Engineer: The target is an IS110 family transposase from a Saprospiraceae bacterium: MGAEQNLKEWKPLGNFFYDLRILTRQHEVLQKNITSEKNRLHAAETAARQVKIELTQIKQLITFLKKQLAIIEVEIHKMIETNPTYKDKFARVCKLHGIATLSAATIIAETGGFELFENYKQVVSYAGYDVVENQSGKTSRQN

The starting antibody Fv, numbered sequentially along each chain, is: VH: EVQLVESGGGLVKPGGSLKLSCAASGFTFSDYWMSWVRQSPEKRLEWVATISSKEGVPYYPDSVKGRFTISRDNAKNTLYLQMSSLRSDDTAIYYCTRLNLGSLSLDYWGQGTILTVSS VL: DIVVTQSPKFMSTSAGDRVSITCKARQDIGRYLNWYQQKPGQSPKLLIYRASNRFTGVPDRFTGSGSGTDFTLTISSVQSEDVADYFCQQGKELPLTFGAGTKLELK

This is the structural model for those sequences.
């Protein structure tokens, strides 16, 4: 119990969700950067004067960011596909909720893993598909 | 259910142009990478183009690079293939397909649309 | 480009027989090998992904195996509805490349 802990006891599960969260957050950062550079390009194109090197550099940066975004998306899918513990749980979540793997990965990484999601899903499955939607459907009232 | 429906095939003379469309339904189109694959009269399958989700980064083999342009309209759930400088060896059935990134497999295919390039 | 070579080109068999189709990659592709079935008059359908995983709705008589460069699709008891062309495809990298196909017929 002293100052030294056995890191192996927490590492396998913690590393998967830790790495997944880093990748999904990186994906979000790249999306935001692309949006920001697209806005900057529009402003430069609609300015009173255009400077060719500025337009060229912004376009090149957007192209680079889009390629990096695609790489991260592939990495997330491969990480999930090659994990025998969680692969089928992800596939089931995607099928039942009609969402893409990236959306499921983001939710599961941010909510602390499958354990919380499985309990929520079990409640929704037993109560029917409308439990969460009924609460959202009362958005004009605080019942 | 996932559905992919191609259209726009036809008879074109060499050097001509044609634009194919693929209407997608039953999934969130903007979240998926999409591909075109063609099948020759000899039944050979050849990958033609891929476009990434959302931002639409295109990929092509050397055989069509510079002549074909893949694009998507996420608001219309539609995939496109603009073809130009067509040659007789472009004659094929063109399939719209959905790409799974975990395996680079083509998990759903449309019925195909026929392009014939002949004088 | 990663070339994949498929054999045999043609296979004639009897219902209930066990058949195997091979696919060889010119370089190590790990487990990134996919199989497709194309029935007469239909478009291709995904059968096996990443060497050994059956796609949704694929009967368990279809099994995929192999890794590295050598891959096999096995049908343990051929049914009449299995008459089709079969294609392998490497999923390691773009460009995606396909085998030349195997035509399976019943005697």
């Amino acid at each position: 119990m002293g100052a030294e802990q056995n890191l192996k006891e927490w590492k396998p599960l913690g590393n998967f969700f830790y790495d997944l969260r880093i990748l999904t957050r990186q994906h979000e950062v790249l999306q935001k950067n692309i949006t920001s550079e697209k806005n900057r390009l529009h402003a430069a194109e609609t300015a009173a004067r255009q400077v060719k090197i500025e337009l060229t550099q912004i376009k090149q940066l957007i192209t680079f960011l889009k390629k990096q975004l695609a790489i991260i998306e592939v990495e997330i899918h491969k990480m999930i596909e090659t994990n025998p513990t969680y692969k089928d749980k992800f596939a089931r979540v995607c099928k039942l909720h009609g969402i893409a793997t990236l959306s499921a990965a983001t939710i599961i990484a941010e909510t602390g893993g499958f354990e919380l999601f499985e309990n929520y899903k079990q409640v929704v499955s037993y109560a029917g598909y409308d439990v969460v939607e009924n609460q959202s459907g009362k958005t004009s009232r605080q019942n | 259910e996932v559905q992919l429906v191609e259209s726009g095939g036809g008879l074109v003379k060499p050097g001509g142009s044609l634009k194919l469309s693929c209407a997608a339904s039953g999934f969130t189109f903007s979240d998926y990478w999409m591909s075109w694959v063609r099948q020759s009269p000899e039944k050979r399958l050849e990958w033609v183009a891929t476009i990434s989700s959302k931002e639409g980064v295109p990929y092509y083999p050397d055989s069509v690079k510079g002549r074909f342009t893949i694009s998507r309209d996420n608001a219309k759930n539609t995939l496109y293939l603009q073809m130009s400088s067509l040659r007789s060896d472009d004659t094929a059935i063109y399939y719209c397909t959905r790409l799974n990134l975990g395996s680079l497999s083509l998990d759903y295919w449309g019925q195909g649309t026929i392009l014939t390039v002949s004088s | 480009d990663i070339v994949v070579t498929q054999s045999p080109k043609f296979m004639s068999t009897s219902a209930g027989d066990r058949v195997s189709i091979t696919c060889k990659a010119r370089q190590d592709i790990g487990r990134y090998l996919n199989w497709y079935q194309q029935k007469p008059g239909q478009s291709p359908k995904l059968l096996i992904y990443r060497a050994s995983n059956r796609f949704t709705g694929v009967p368990d008589r279809f099994t995929g195996s192999g890794s590295g460069t050598d891959f096999t699709l096995t049908i343990s008891s051929v049914q009449s509805e299995d008459v089709a062309d079969y294609f392998c495809q490497q999923g390691k990298e773009l460009p995606l490349t396909f085998g030349a196909g195997t035509k399976l017929e019943l005697k």

Analyst: All structures and binding outcomes here are computed predictions, not measurements.

Engineer: What is your estimate for a candidate with VH glutamate 55 to glutamine and VH leucine 101 to tyrosine?

Analyst: Much weaker binding, by this estimate. In the template, our running best, Glu55 in CDR-H2 forms salt bridges with target Lys38 and Lys66, while Leu101 in CDR-H3 packs against target Glu73, Val74 and His77. Glutamine lacks the charge and tyrosine may crowd the helix, but no reliable pose emerges to confirm either explanation.

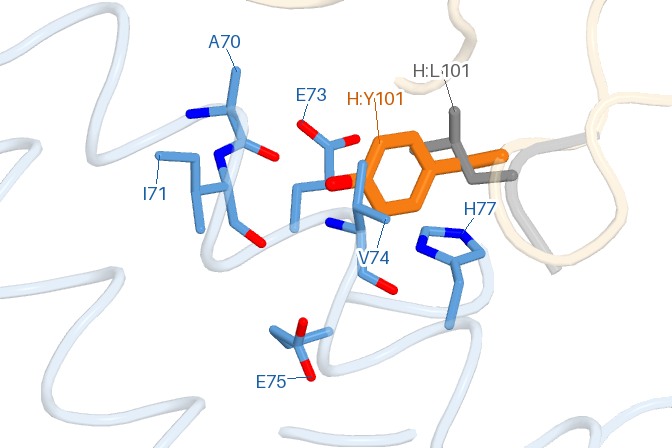
VH leucine 101 to tyrosine, overlaid on the template's pose near target Glu73, Val74 and His77, with the old side chain gray, the new orange and the target blue. Only one of the repeated predictions is pictured each time, with dashes for its possible hydrogen bonds; the text counts only contacts that most of the models share.

Engineer: My colleague thinks VH glycine 102 to arginine with VL asparagine 53 to glycine binds more poorly than the template. Is that true?

Analyst: Yes, far more poorly, as predicted. Gly102 grazes target His77, Lys78 and Glu81, where arginine may not fit. Glycine in CDR-L2 also cannot make Asn53's side-chain hydrogen bond to target Lys87. The new contacts are uncertain.

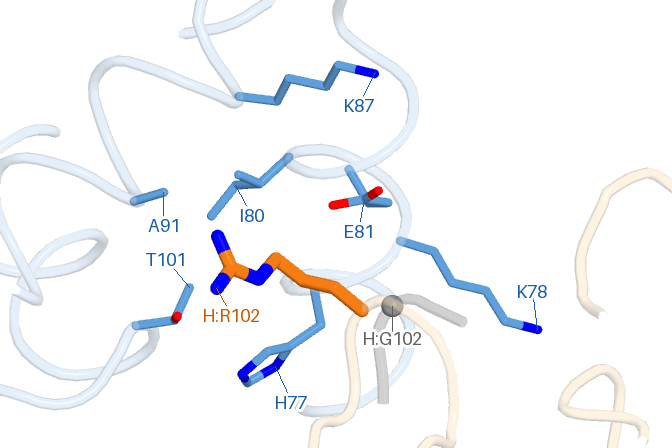
VH glycine 102 to arginine, with target His77, Lys78 and Glu81.

Engineer: Any binding benefit from VL tyrosine 49 to histidine with VL arginine 50 to lysine?

Analyst: None. It's a large predicted liability, with no dependable pose. Framework Tyr49 only brushes target Glu81 and Lys87. Arg50, though, packs on target Glu81 and Thr82, salt-bridges to Glu81 and hydrogen-bonds to its backbone. Lysine keeps the charge but may not reach both side chain and backbone.

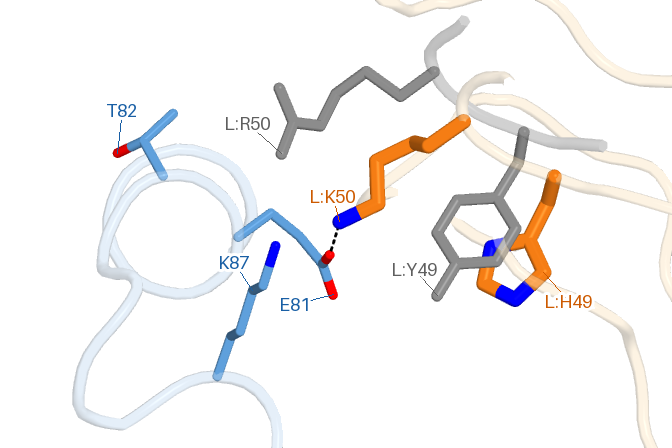
VL arginine 50 to lysine and tyrosine 49 to histidine, with target Glu81, Thr82 and Lys87.

Engineer: Assume VH leucine 101 to glycine and VL tyrosine 49 to phenylalanine. Is binding predicted to drop?

Analyst: Yes, steeply, and the placement becomes unreliable. Phenylalanine removes just a hydroxyl, while glycine removes the whole side chain resting on target Glu73, Val74 and His77. I suspect the lost packing, though the edits aren't separated.

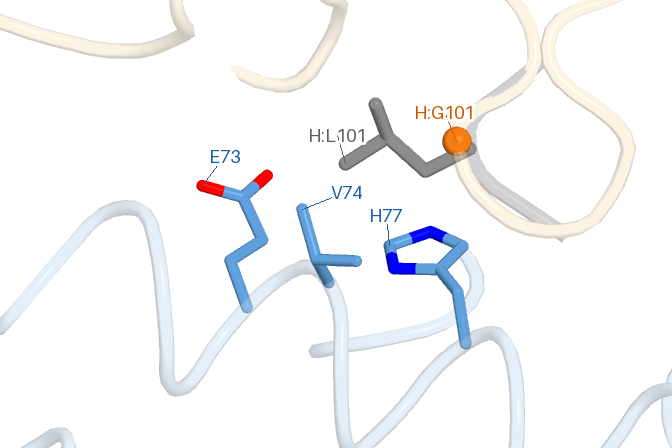
VH leucine 101 to glycine, overlaid on the template's pose near target Glu73, Val74 and His77.

Engineer: Real talk, is VH lysine 54 to histidine with VH glycine 102 to threonine bad news?

Analyst: Yes, predicted binding suffers badly. Lys54 has no stable target contact to lose. Threonine at 102 could crowd the target helix or restrict a loop that needs glycine's flexibility, but the pose is too uncertain to tell.

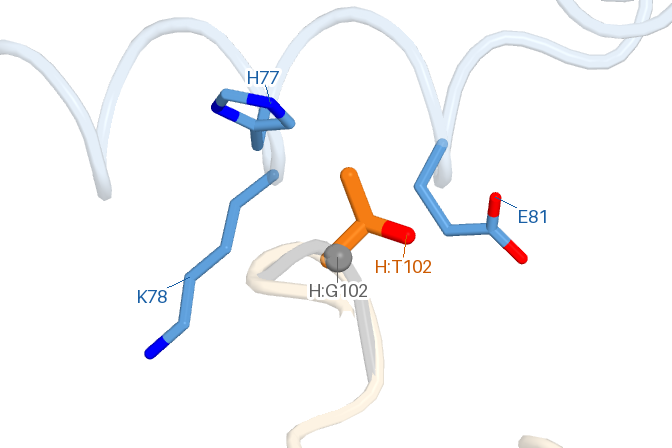
VH glycine 102 to threonine, overlaid on the template's pose near target His77, Lys78 and Glu81.

Engineer: Would VH glutamate 55 to tryptophan with VL tyrosine 49 to tryptophan strengthen, weaken or preserve binding?

Analyst: Weaken it greatly, by this estimate. Neither ring gets a trustworthy placement. Tryptophan cannot replace the salt bridges to target Lys38 and Lys66, and at VL 49 it adds bulk beside Arg50.

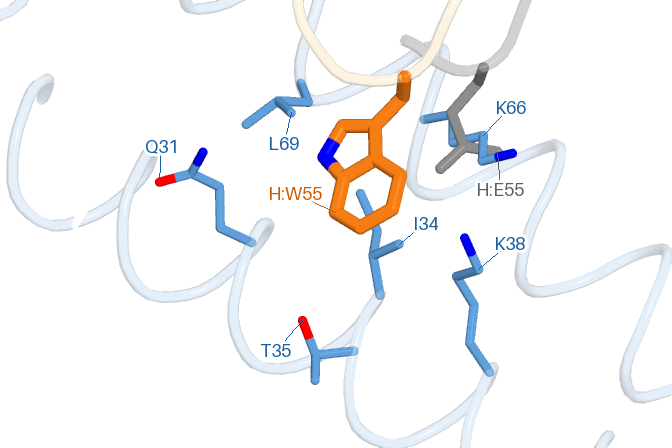
VH glutamate 55 to tryptophan, with target Ile34, Lys38, Lys66 and Leu69.

Engineer: My colleague expects poorer binding from VH aspartate 31 to glycine with VL tyrosine 49 to arginine. Do you agree?

Analyst: Yes, the predicted loss is clear, though less severe. Asp31 in CDR-H1 packs against Ala100 in a target loop, and glycine gives up that side chain. Arginine might pair with target Glu81 or repel target Lys87; no convincing pose settles which.

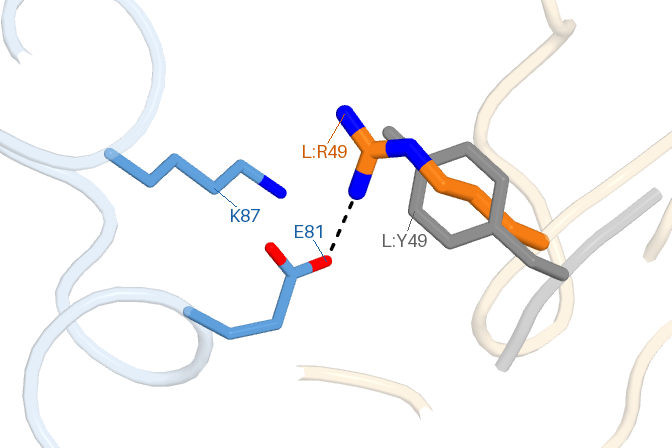
VL tyrosine 49 to arginine, with target Glu81 and Lys87.

Engineer: Any benefit from VH serine 53 to tryptophan with VH glutamate 55 to isoleucine?

Analyst: None, a heavy predicted cost. Little Ser53 hydrogen-bonds to target Glu73, a job tryptophan is probably too bulky for, and isoleucine offers the target's lysines no charge. The model cannot place this candidate reliably.

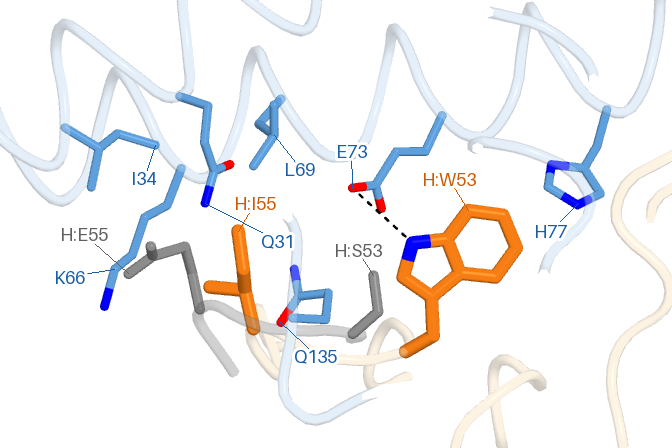
VH serine 53 to tryptophan and glutamate 55 to isoleucine, with target Ile34, Lys66, Leu69 and Glu73.

Engineer: Suppose we introduce VH serine 53 to arginine and VH glycine 102 to leucine. Does predicted binding drop?

Analyst: Yes, sharply, leaving the pose in doubt. Arginine could in principle pair with target Glu73, but both edits put large side chains where small residues already reach the target. Crowding is a plausible cause.

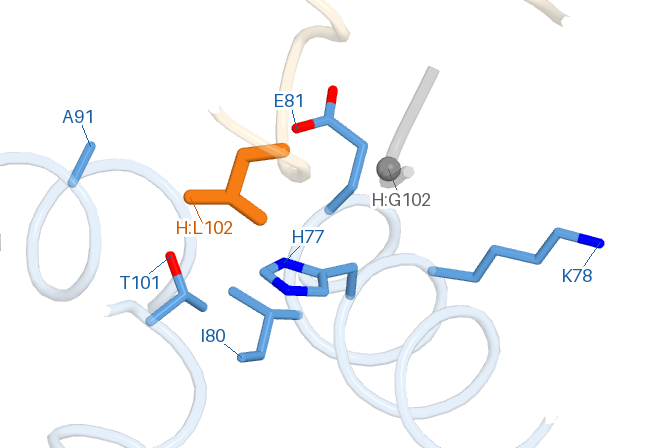
VH glycine 102 to leucine, with target His77, Lys78, Ile80 and Glu81.

Engineer: Frankly, is VH tyrosine 32 to glutamate with VH glycine 102 to asparagine bad news?

Analyst: Yes, modelled binding falls a long way, with no settled pose. Tyr32 has no lasting target contact, though it may support CDR-H1. Asparagine again adds a side chain where glycine skims the target helix.

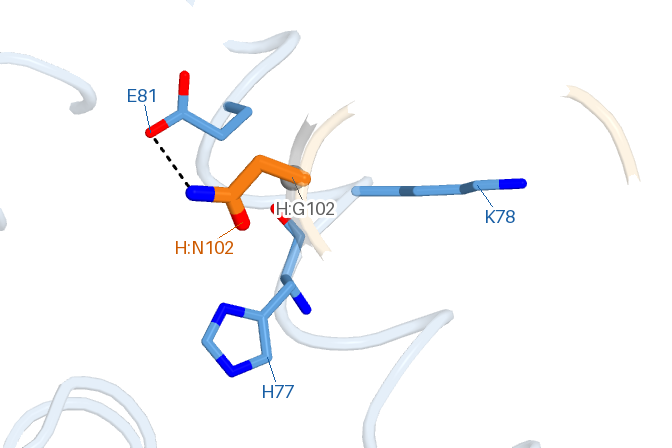
VH glycine 102 to asparagine, with target His77, Lys78 and Glu81.

Engineer: What is your estimate for VH tyrosine 32 to threonine with VL tyrosine 32 to methionine?

Analyst: Plainly weaker, by this estimate. The VH tyrosine makes no consistent contact, and the VL one, in CDR-L1, only skims target Lys78 and Thr82. The new pose is uncertain, and the contacts don't explain the loss.

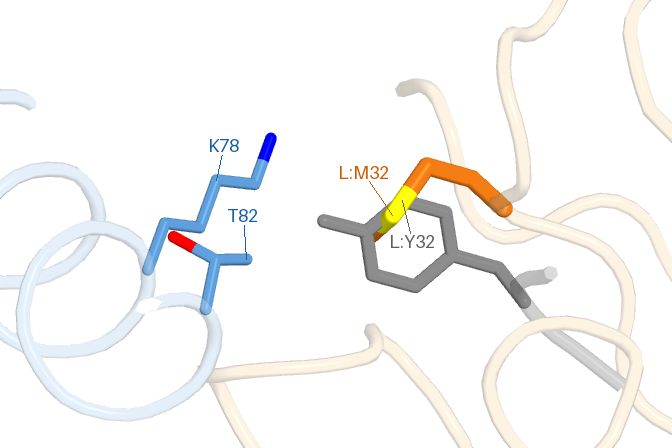
VL tyrosine 32 to methionine, with target Lys78 and Thr82.

Engineer: My colleague thinks VH lysine 54 to tyrosine with VH leucine 104 to phenylalanine binds more poorly. Your opinion?

Analyst: No, it's predicted to bind more strongly, and it becomes the template. Leu104 in CDR-H3 has no steady contact, whereas phenylalanine packs on target Val74, suggesting the larger ring reaches a hydrophobic spot. Position 54 holds no stable contact before or after, but either edit could contribute.

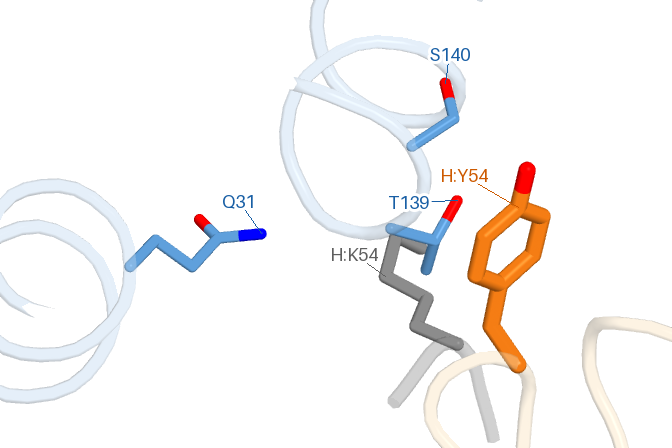
VH lysine 54 to tyrosine, with target Gln31, Thr139 and Ser140.

Engineer: Any benefit from VH glycine 102 to aspartate with VL asparagine 53 to serine?

Analyst: None. Predicted binding falls far below the new template, without a credible pose. Aspartate might clash in charge with target Glu81, but positive, polar and hydrophobic replacements also accompany losses, so space or loop shape fits better. Serine may be too short for the hydrogen bond to target Lys87.

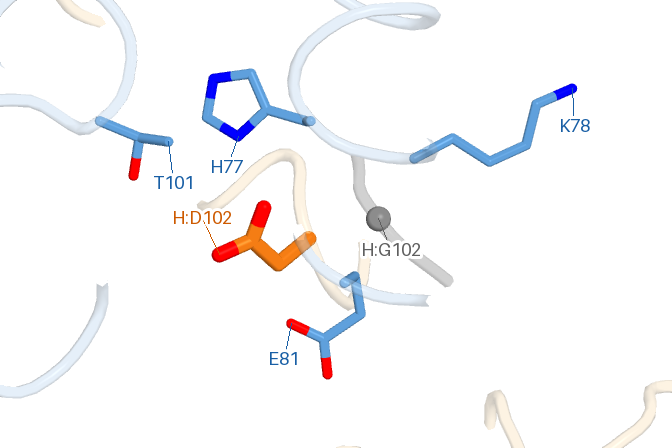
VH glycine 102 to aspartate, with target His77, Lys78 and Glu81.

Engineer: Assume VH tyrosine 54 to glutamine and VH glutamate 55 to leucine. Is binding predicted to drop?

Analyst: Yes, greatly, and the pose is unresolved. Tyr54 has no firm contact here, but leucine, like the other replacements at 55, cannot salt-bridge to target Lys38 and Lys66. The missing charge is the likely common thread.

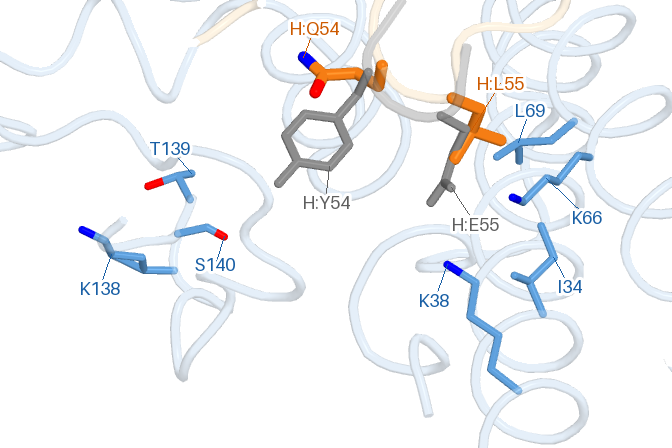
VH glutamate 55 to leucine and tyrosine 54 to glutamine, with target Lys38, Lys66 and Thr139.

Engineer: Real talk, is VH glycine 56 to aspartate with VH serine 103 to threonine bad news?

Analyst: No, good news: predicted binding rises greatly, and this becomes the template. Ser103 has no steady contact, while threonine, a methyl group larger, packs on target Glu81. Position 56 makes no stable contact either way, though aspartate might reshape CDR-H2. Elsewhere, VH Tyr54 now packs on target His27 and Glu73, and VH Trp33 on Glu73. VH Leu101 loses its contact with target Val74, and VL Asn53 its hydrogen bond to target Lys87. The interface seems to resettle, and neither edit can take sole credit.

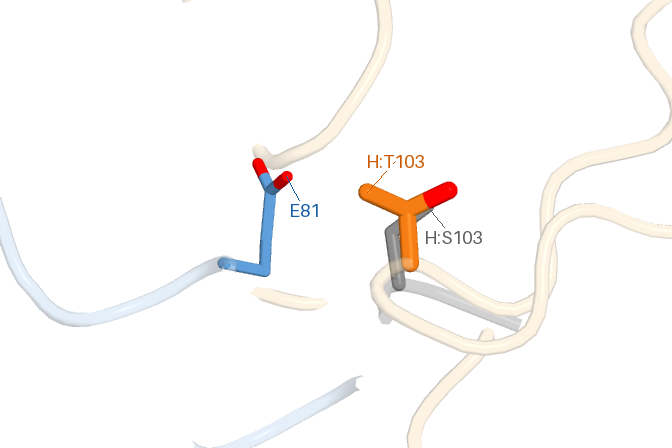
VH serine 103 to threonine, with target Glu81.

Engineer: Which design is best overall?

Analyst: That candidate, which carries VH Tyr54, Asp56, Thr103 and Phe104. It has a confidently modelled interface and is predicted to bind far better than the start: VH: EVQLVESGGGLVKPGGSLKLSCAASGFTFSDYWMSWVRQSPEKRLEWVATISSYEDVPYYPDSVKGRFTISRDNAKNTLYLQMSSLRSDDTAIYYCTRLNLGTFSLDYWGQGTILTVSS VL: DIVVTQSPKFMSTSAGDRVSITCKARQDIGRYLNWYQQKPGQSPKLLIYRASNRFTGVPDRFTGSGSGTDFTLTISSVQSEDVADYFCQQGKELPLTFGAGTKLELK

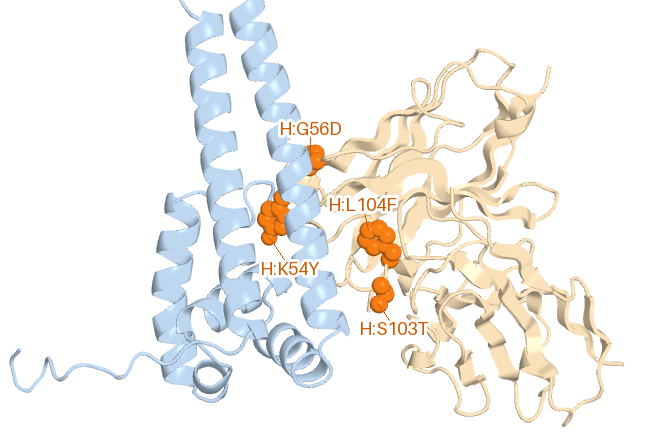
The final complex, with the target pale blue, the binder pale orange and side chains that differ from the start as orange spheres.

Engineer: So what does this target want from a binder?

Analyst: The predictions favor an acid at VH 55, pairing with target Lys38 and Lys66 and hydrogen-bonding to Gln31, and arginine at VL 50 for target Glu81. Around target Glu73, they favor a small hydrogen-bond donor at VH 53, aromatic rings at VH 33 and 54, and leucine at VH 101. VH Phe104 and Trp33 cover target Val74, VH Thr103 meets target Glu81, and VH Asp31 rests on target Ala100.

They disfavor neutralizing VH 55, adding bulk at VH 53, giving VH 102 a side chain, or replacing VL Tyr49 or VH Tyr32, although paired edits make each warning an inference. The predicted gains come from keeping the salt bridges and editing VH loop positions that initially have no steady contact.